Side-chain preferences of a minibinder against a bacterial nucleotidyl transferase domain

The starting design is a 74-residue helical minibinder that rests two helices against its target, a bacterial polymerase nucleotidyl transferase domain-containing protein.

Target sequence: MASDWKKILESKQVQLTEFCQHYRVLKMELFGSATGDNFDEEKSDLDFLVQFTPMSPVEYANCFFGLREALNKLFNRSIDLVEINSIRNPYFLQSIEKSRVILYAA

Starting binder sequence: MKELIKELRKEQAKMFFEIAKEYFESIKGDDKETLREAARFISYAVILASEAGEKEKVEELKEMIYKIKKRLAQ

Co-folded model of the target and the binder:
């Protein structure tokens, strides 16, 4: 049920906000199965879409991998982290449009 | 969805690979902090290439790291 991922995210909202501020996130969204009826609380991946502030390639790598590790530890499960500016496939953005849910916006 | 995420992983791995190549080619001299920073970035590129199943890119990136580590040991 979609309400279960909302309860998980609500219980961790403070830490999520702190991570987004620390890793210079402009916007973070949830997408994929976590926003639908087929979410398996124990096994489903959490798929995050993120936009960072402009930064150097080294800063980007540190922020991307740091955030991915922090989210993995926070939610204790497999996660995918997608940075919006790395997307070259227009079908990807189109395919997730109906499932996107905003979690953080600076 | 899973197939699209796999394609995204390949595109991201390609982006990091190209940046790693440019970074490796731009490092000159023996400034150890610059060498360590480059090795750290290229190590991130290895992770993404490995997760994307890009075996040729993984080997190329590992060679870059090996060369940097040799320079660091001097």
């Amino acid at each position: 049920m979609a309400s279960d991922w909302k309860k998980i995210l609500e219980s961790k909202q403070v830490q999520l906000t702190e991570f987004c501020q620390h890793y210079r996130v402009l916007k973070m969204e949830l997408f994929g199965s976590a926003t639908g009826d087929n979410f398996d609380e124990e096994k489903s991946d959490l798929d995050f879409l993120v936009q960072f502030t402009p930064m150097s390639p080294v800063e980007y790598a540190n922020c991307f991998f740091g955030l991915r590790e922090a989210l993995n530890k926070l939610f204790n499960r497999s996660i995918d982290l997608v940075e919006i500016n790395s997307i070259r496939n227009p079908y990807f953005l189109q395919s997730i449009e109906k499932s996107r849910v905003i979690l953080y916006a600076a | 969805m899973k197939e699209l995420i796999k394609e995204l992983r390949k595109e991201q791995a390609k982006m990091f690979f190209e940046i790693a190549k440019e970074y490796f080619e731009s490092i000159k001299g023996d400034d150890k902090e610059t060498l360590r920073e480059a090795a750290r970035f290229i190590s991130y590129a290895v992770i993404l290439a490995s997760e994307a199943g890009e075996k040729e890119k993984v080997e190329e990136l590992k060679e870059m790291i090996y060369k940097i580590k040799k320079r660091l040991a001097q």

The first helix runs from the target's Phe31 and Phe92, past the strand bearing Asp80 and Val82, to the target helix spanning Pro57 to Arg68. The second lies along that same target helix. All structures and outcomes here are computed, and none is measured. Each candidate mutates the best binder so far, called the current lead, and is compared with it.

The first candidate, Glu37Lys, reverses the charge of a second-helix residue that only grazes target Val58. Predicted binding is unchanged. The lysine is just as peripheral, which probably explains why its charge matters little.

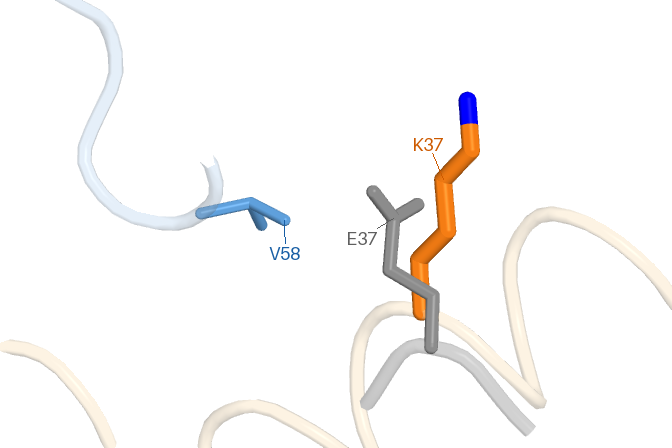
Glu37Lys beside target Val58, with the old side chain gray, the new one orange and target residues blue. Dashes in these pictures mark polar contacts in a single prediction; a bond that most other predictions lack is treated as absent in the text.

Phe41Arg replaces a second-helix ring that packs against target Val58 and Ala61. This is computed to be strongly unfavorable, and the binder can no longer be placed with confidence. A charged side chain is presumably a poor partner for this small nonpolar patch.

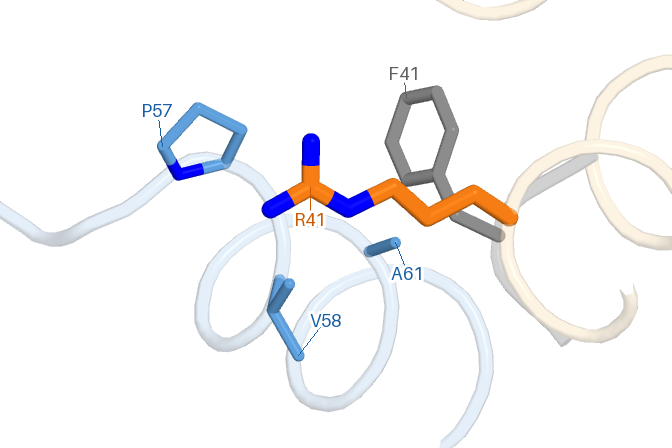
Phe41Arg with target Pro57, Val58 and Ala61.

At the binder's N-terminus, Met1Ser shortens a residue lying against target Phe31 and Ile96. The mutation is predicted to boost binding and enters the current lead. Serine makes no lasting contact, while binder Tyr44 adds packing against target Asn62. That packing also appeared with the neutral Glu37Lys, so the contacts leave the gain unexplained.

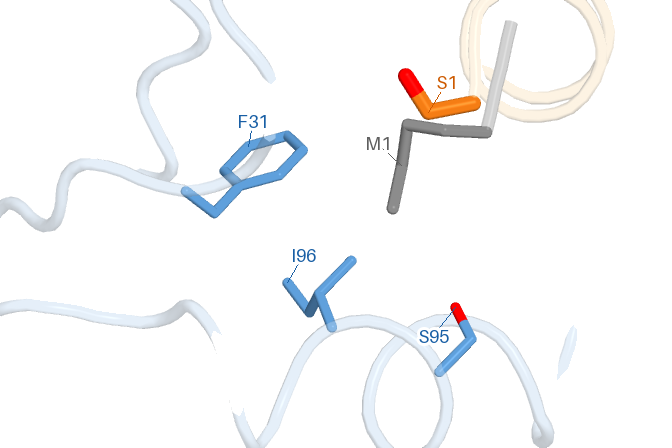
Met1Ser with target Phe31, Ser95 and Ile96.

Tyr44Trp enlarges a second-helix residue that touches target Ala61, Asn62 and Phe65 and hydrogen bonds to Asn62. It is predicted to diminish binding and is set aside. Tryptophan keeps all three neighbors without the hydrogen bond, and its double ring may be too bulky to sit comfortably here.

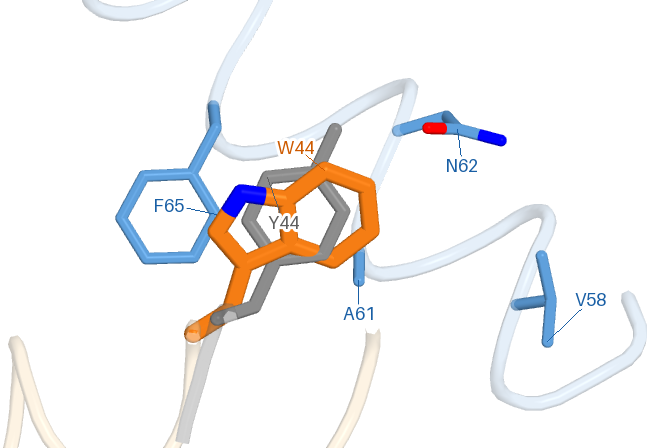
Tyr44Trp with target Ala61, Asn62 and Phe65.

In the first helix, Leu8Phe alters a residue seated against target Val82, Ile87 and Phe92. The result is computed to be strongly favorable, and this becomes the current lead. The ring gives up Phe92 but keeps Val82 and Ile87 and reaches Glu83 and Ser86. Its broad, rigid face probably fills this hollow better than leucine does.

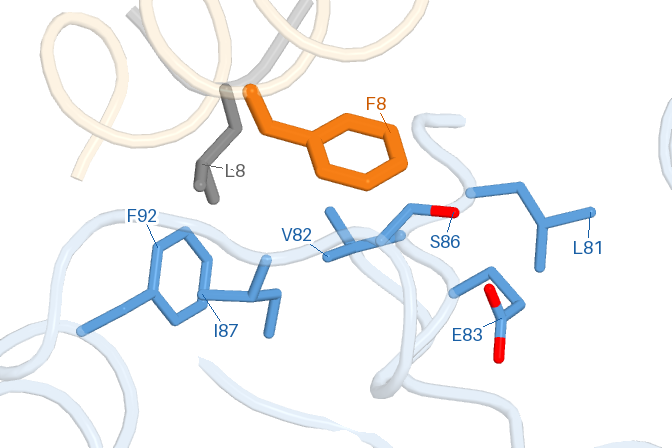
Leu8Phe with target Val82, Glu83, Ser86, Ile87 and Phe92.

The next candidate combines Glu11Asn, Met15Ile and Ile19Trp, at first-helix positions that touch target Arg88, Tyr60 and Pro57, respectively. Together they are predicted to boost binding, and all three are carried forward. Asn11 stays against Arg88 and hydrogen bonds to the backbone of target Ser86, Ile15 packs on Ser86, and Trp19 covers both Pro57 and Tyr60. A few contacts lapse elsewhere, including that of binder Tyr23 with target Val58. Both the backbone bond and the wider aromatic surface could help, but no single mutation can be credited.

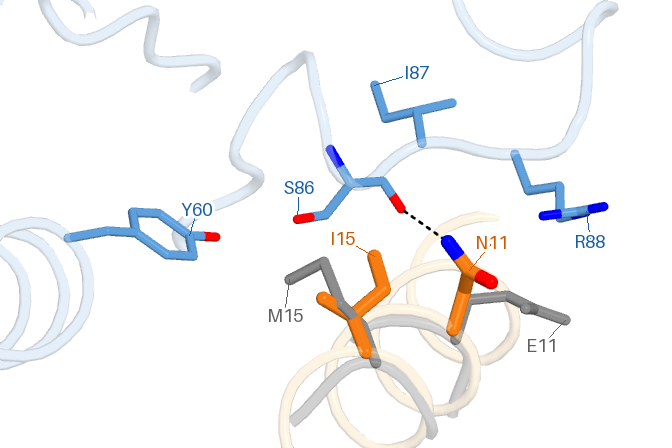
Glu11Asn and Met15Ile with target Tyr60, Ser86 and Arg88.

Ile5Arg puts a charge where the first helix packs against target Phe31 and Asp80. The computed effect is unfavorable, although arginine forms salt bridges with target Asp47 and Asp80 and touches Phe31 and Phe92. The cost of stripping water from these charges may outweigh their attraction, so the lead keeps isoleucine.

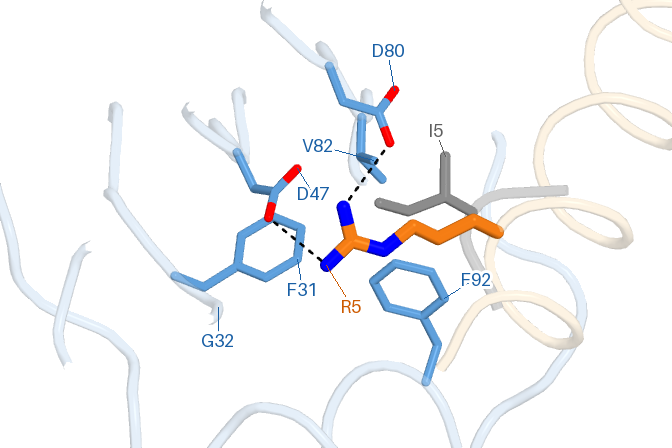
Ile5Arg with target Phe31, Asp47, Asp80 and Phe92.

Tyr44Ser removes the ring that meets target Ala61 and Phe65, along with its hydrogen bond to Asn62. Predicted binding holds steady, and the lead stays as it is. Serine touches only Phe65, suggesting that the bond is dispensable and that bulk was the likelier trouble with tryptophan.

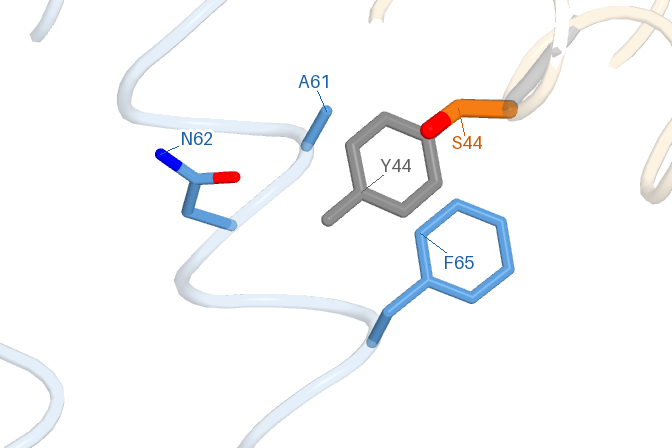
Tyr44Ser with target Ala61, Asn62 and Phe65.

Arg9Lys, Glu37Met and Leu48Ala come together, changing a salt-bridge partner of target Asp80, a marginal neighbor of Val58 and a residue packed against Phe65. The set is computed to be neutral and is not adopted. Lysine preserves the bridge, methionine has no stable contact, and alanine just brushes Phe65. Binder Phe16 now meets Phe65, perhaps compensating for the shorter side chain.

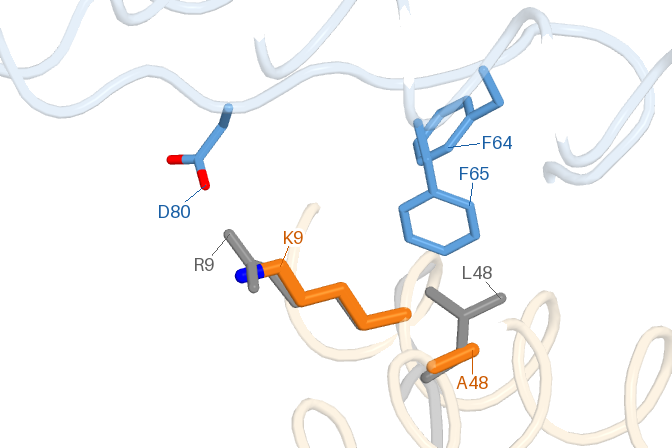
Arg9Lys and Leu48Ala with target Phe65 and Asp80.

Glu7Gln takes the charge off a first-helix residue that hydrogen bonds to target Asn89. No change in binding is predicted. The amide makes the same bond, so this contact seems not to need a charge.

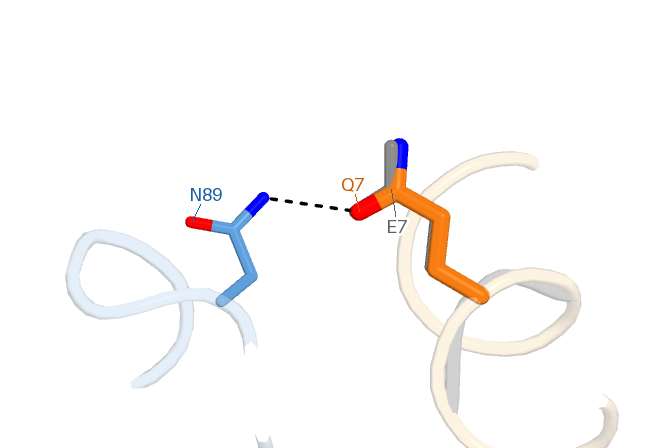
Glu7Gln with target Asn89.

Leu4His swaps the binder's aliphatic contact with target Phe92 for a polar ring. The candidate is computed to be level with the current lead. Histidine stays on Phe92 and adds a hydrogen bond to target Ser95, which may merely replace one it would otherwise make with water.

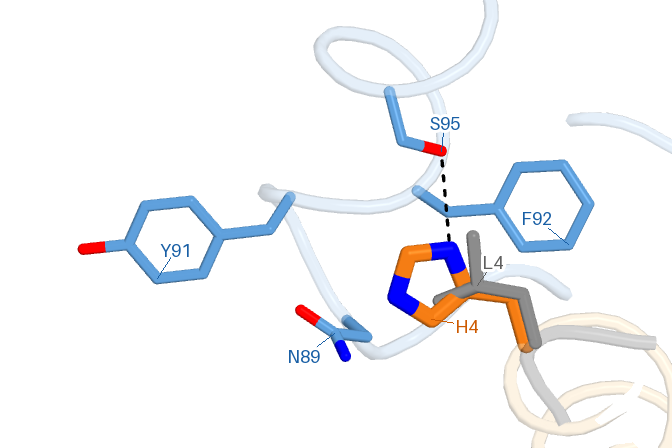
Leu4His with target Phe92 and Ser95.

Tyr44Phe deletes only the hydroxyl from the residue that bonds to target Asn62 and packs against Ala61 and Phe65. Binding is predicted to be unaffected. The ring retains its packing, and binder Arg40 takes over bonding to Asn62. As with serine, the hydroxyl appears optional.

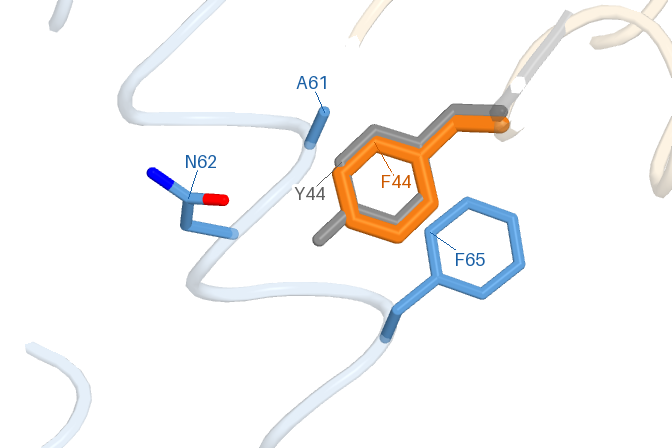
Tyr44Phe with target Ala61, Asn62 and Phe65.

Phe16Glu, Phe41His and Glu51Leu all face the target helix, where Phe16 covers Tyr60 and Ala61, Phe41 covers Pro57, Val58 and Ala61, and Glu51 pairs with Arg68. The combination is predicted to diminish binding sharply, leaving no reliable binding arrangement. Making both rings' positions polar plausibly spoils the nonpolar core, in keeping with Phe41Arg. The salt bridge partner is removed as well, however, and the three effects cannot be separated.

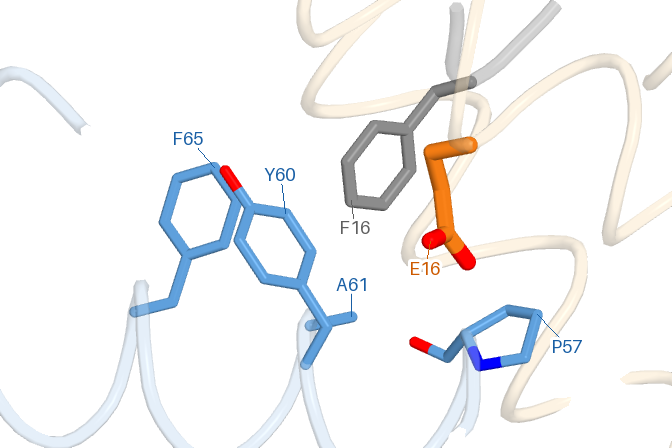
Phe16Glu with target Pro57, Tyr60, Ala61 and Phe65.

Gln12Lys changes a first-helix residue that hydrogen bonds to target Tyr60 and packs against Phe64 and Ser86. It is computed to be highly unfavorable. Lysine keeps Tyr60 and Phe64 but leaves Ser86, while binder Glu7 loses its bond to target Asn89 and binder Asn11 loses both Ser86 and Arg88. A longer, charged side chain may push this stretch of helix away from the target.

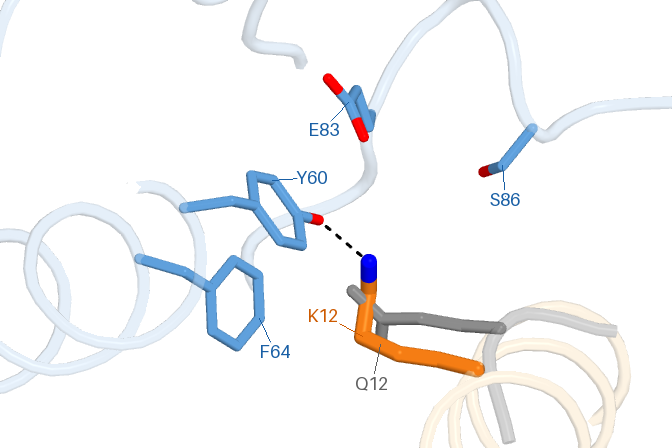
Gln12Lys with target Tyr60, Phe64 and Ser86.

Ile47Phe enlarges a second-helix contact with target Phe65. The mutation is predicted neither to boost nor to diminish binding. The ring also reaches target Arg68, but extra contact at this edge of the site apparently adds little.

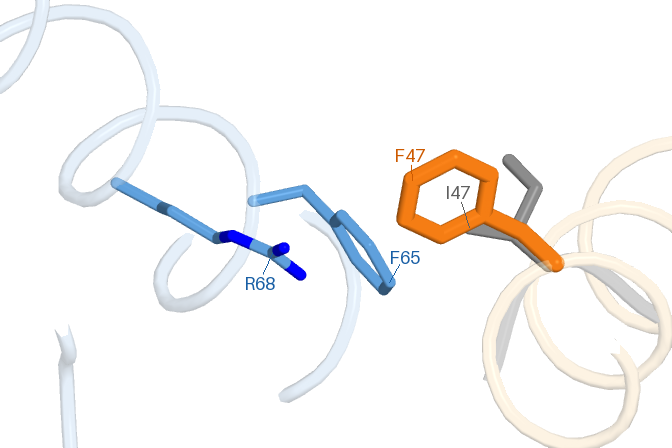
Ile47Phe with target Phe65 and Arg68.

Leu4Ser, Ile15His and Ile47Val alter residues packed against target Phe92, Ser86 and Phe65, respectively. This candidate is computed to be unfavorable and is dropped. Ser4 and Val47 keep their partners with smaller side chains, whereas His15 trades Ser86 for a hydrogen bond to target Arg88. Binder Gln12 also leaves Ser86. Thinner packing overall is a possible cause, though no one mutation can be blamed.

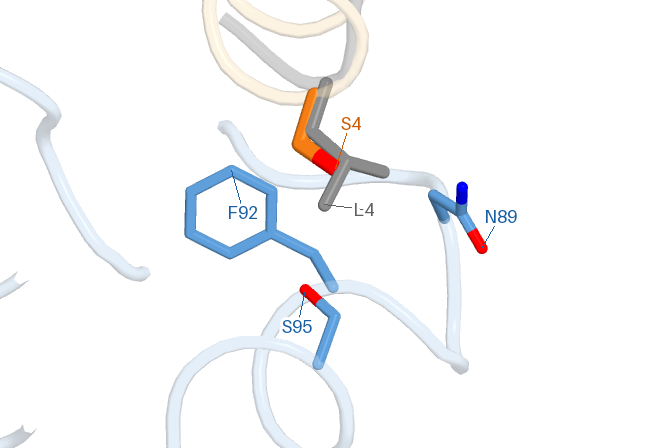
Leu4Ser with target Asn89, Phe92 and Ser95.

Phe8Met substitutes a flexible chain for the ring lying against target Val82, Glu83, Ser86 and Ile87. Binding is predicted to diminish. Methionine holds only Val82 and Ser86, and binder Ile15 slips off Ser86. With the earlier leucine result, this suggests that ring shape matters beyond hydrophobicity alone.

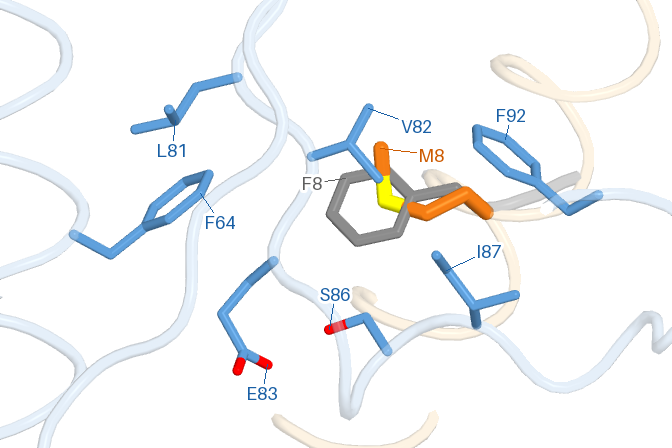
Phe8Met with target Val82, Glu83, Ser86 and Ile87.

Ser1Asp adds a negative charge at the binder's tip, which only skims target Asp47. The computed effect is negligible. Two like charges now lie close together, but a mobile, solvated terminus can probably accommodate the repulsion.

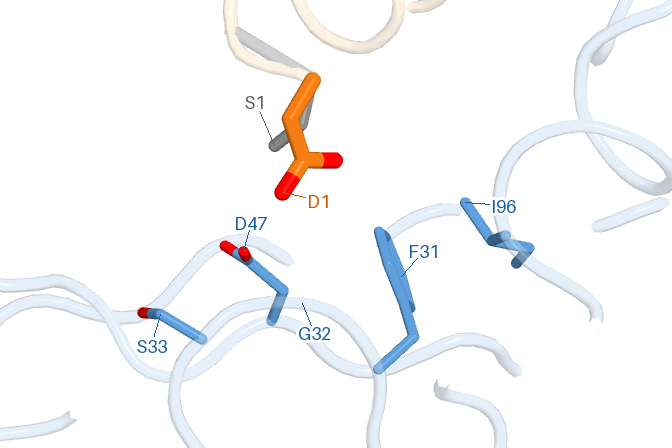
Ser1Asp with target Phe31, Asp47 and Ile96.

Arg9Tyr replaces the binder's salt-bridge partner for target Asp80 with an uncharged ring. Predicted binding stays about the same. Tyrosine packs against Asp80 and hydrogen bonds to it, so a hydrogen-bond donor seems sufficient here.

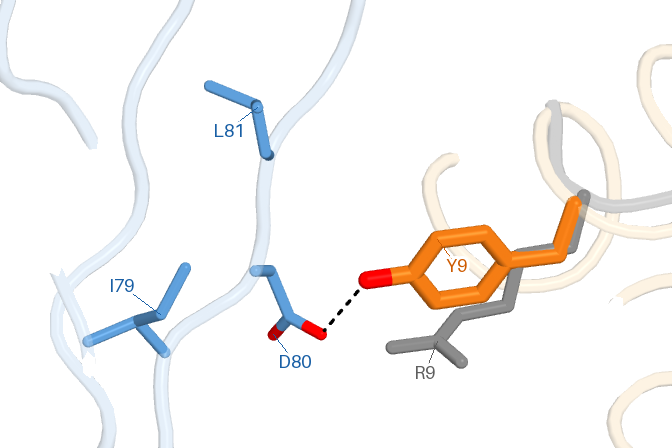
Arg9Tyr with target Ile79, Asp80 and Leu81.

The best design overall carries Met1Ser, Leu8Phe, Glu11Asn, Met15Ile and Ile19Trp. Its interface is modelled with confidence, and it is predicted to bind far better than the starting design.

Final binder sequence: SKELIKEFRKNQAKIFFEWAKEYFESIKGDDKETLREAARFISYAVILASEAGEKEKVEELKEMIYKIKKRLAQ

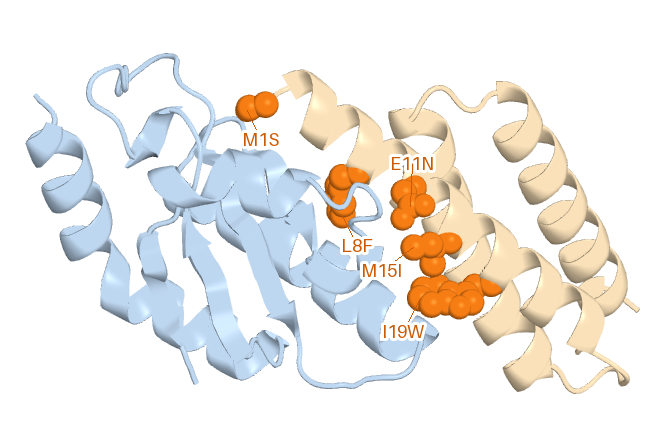
The final complex, with the target pale blue, the binder pale orange and the side chains that differ from the start as orange spheres.

Against this target, the predictions favor two well-fitted nonpolar regions joined by neutral polar contacts. Binder position 8 does best with phenylalanine against target Val82 to Ile87, and Phe41 belongs over target Pro57, Val58 and Ala61. Keeping Phe16 beside it is also favored, though that ring was changed only in combination. Between these regions, the predictions prefer glutamine to lysine at binder position 12 and support Asn11, Ile15 and Trp19 as a set, spanning target Ser86, Arg88, Tyr60 and Pro57. Position 5 prefers isoleucine to arginine, and position 1 serine to methionine.

The margins are more permissive, with binder positions 4, 7, 9, 37 and 47 accepting alternatives and position 44 tolerating serine or phenylalanine. The predictions argue against positive charge at positions 5, 12 and 41, tryptophan at 44, and leucine or methionine at 8. They give little reason to add a salt bridge or hydrogen bond for its own sake.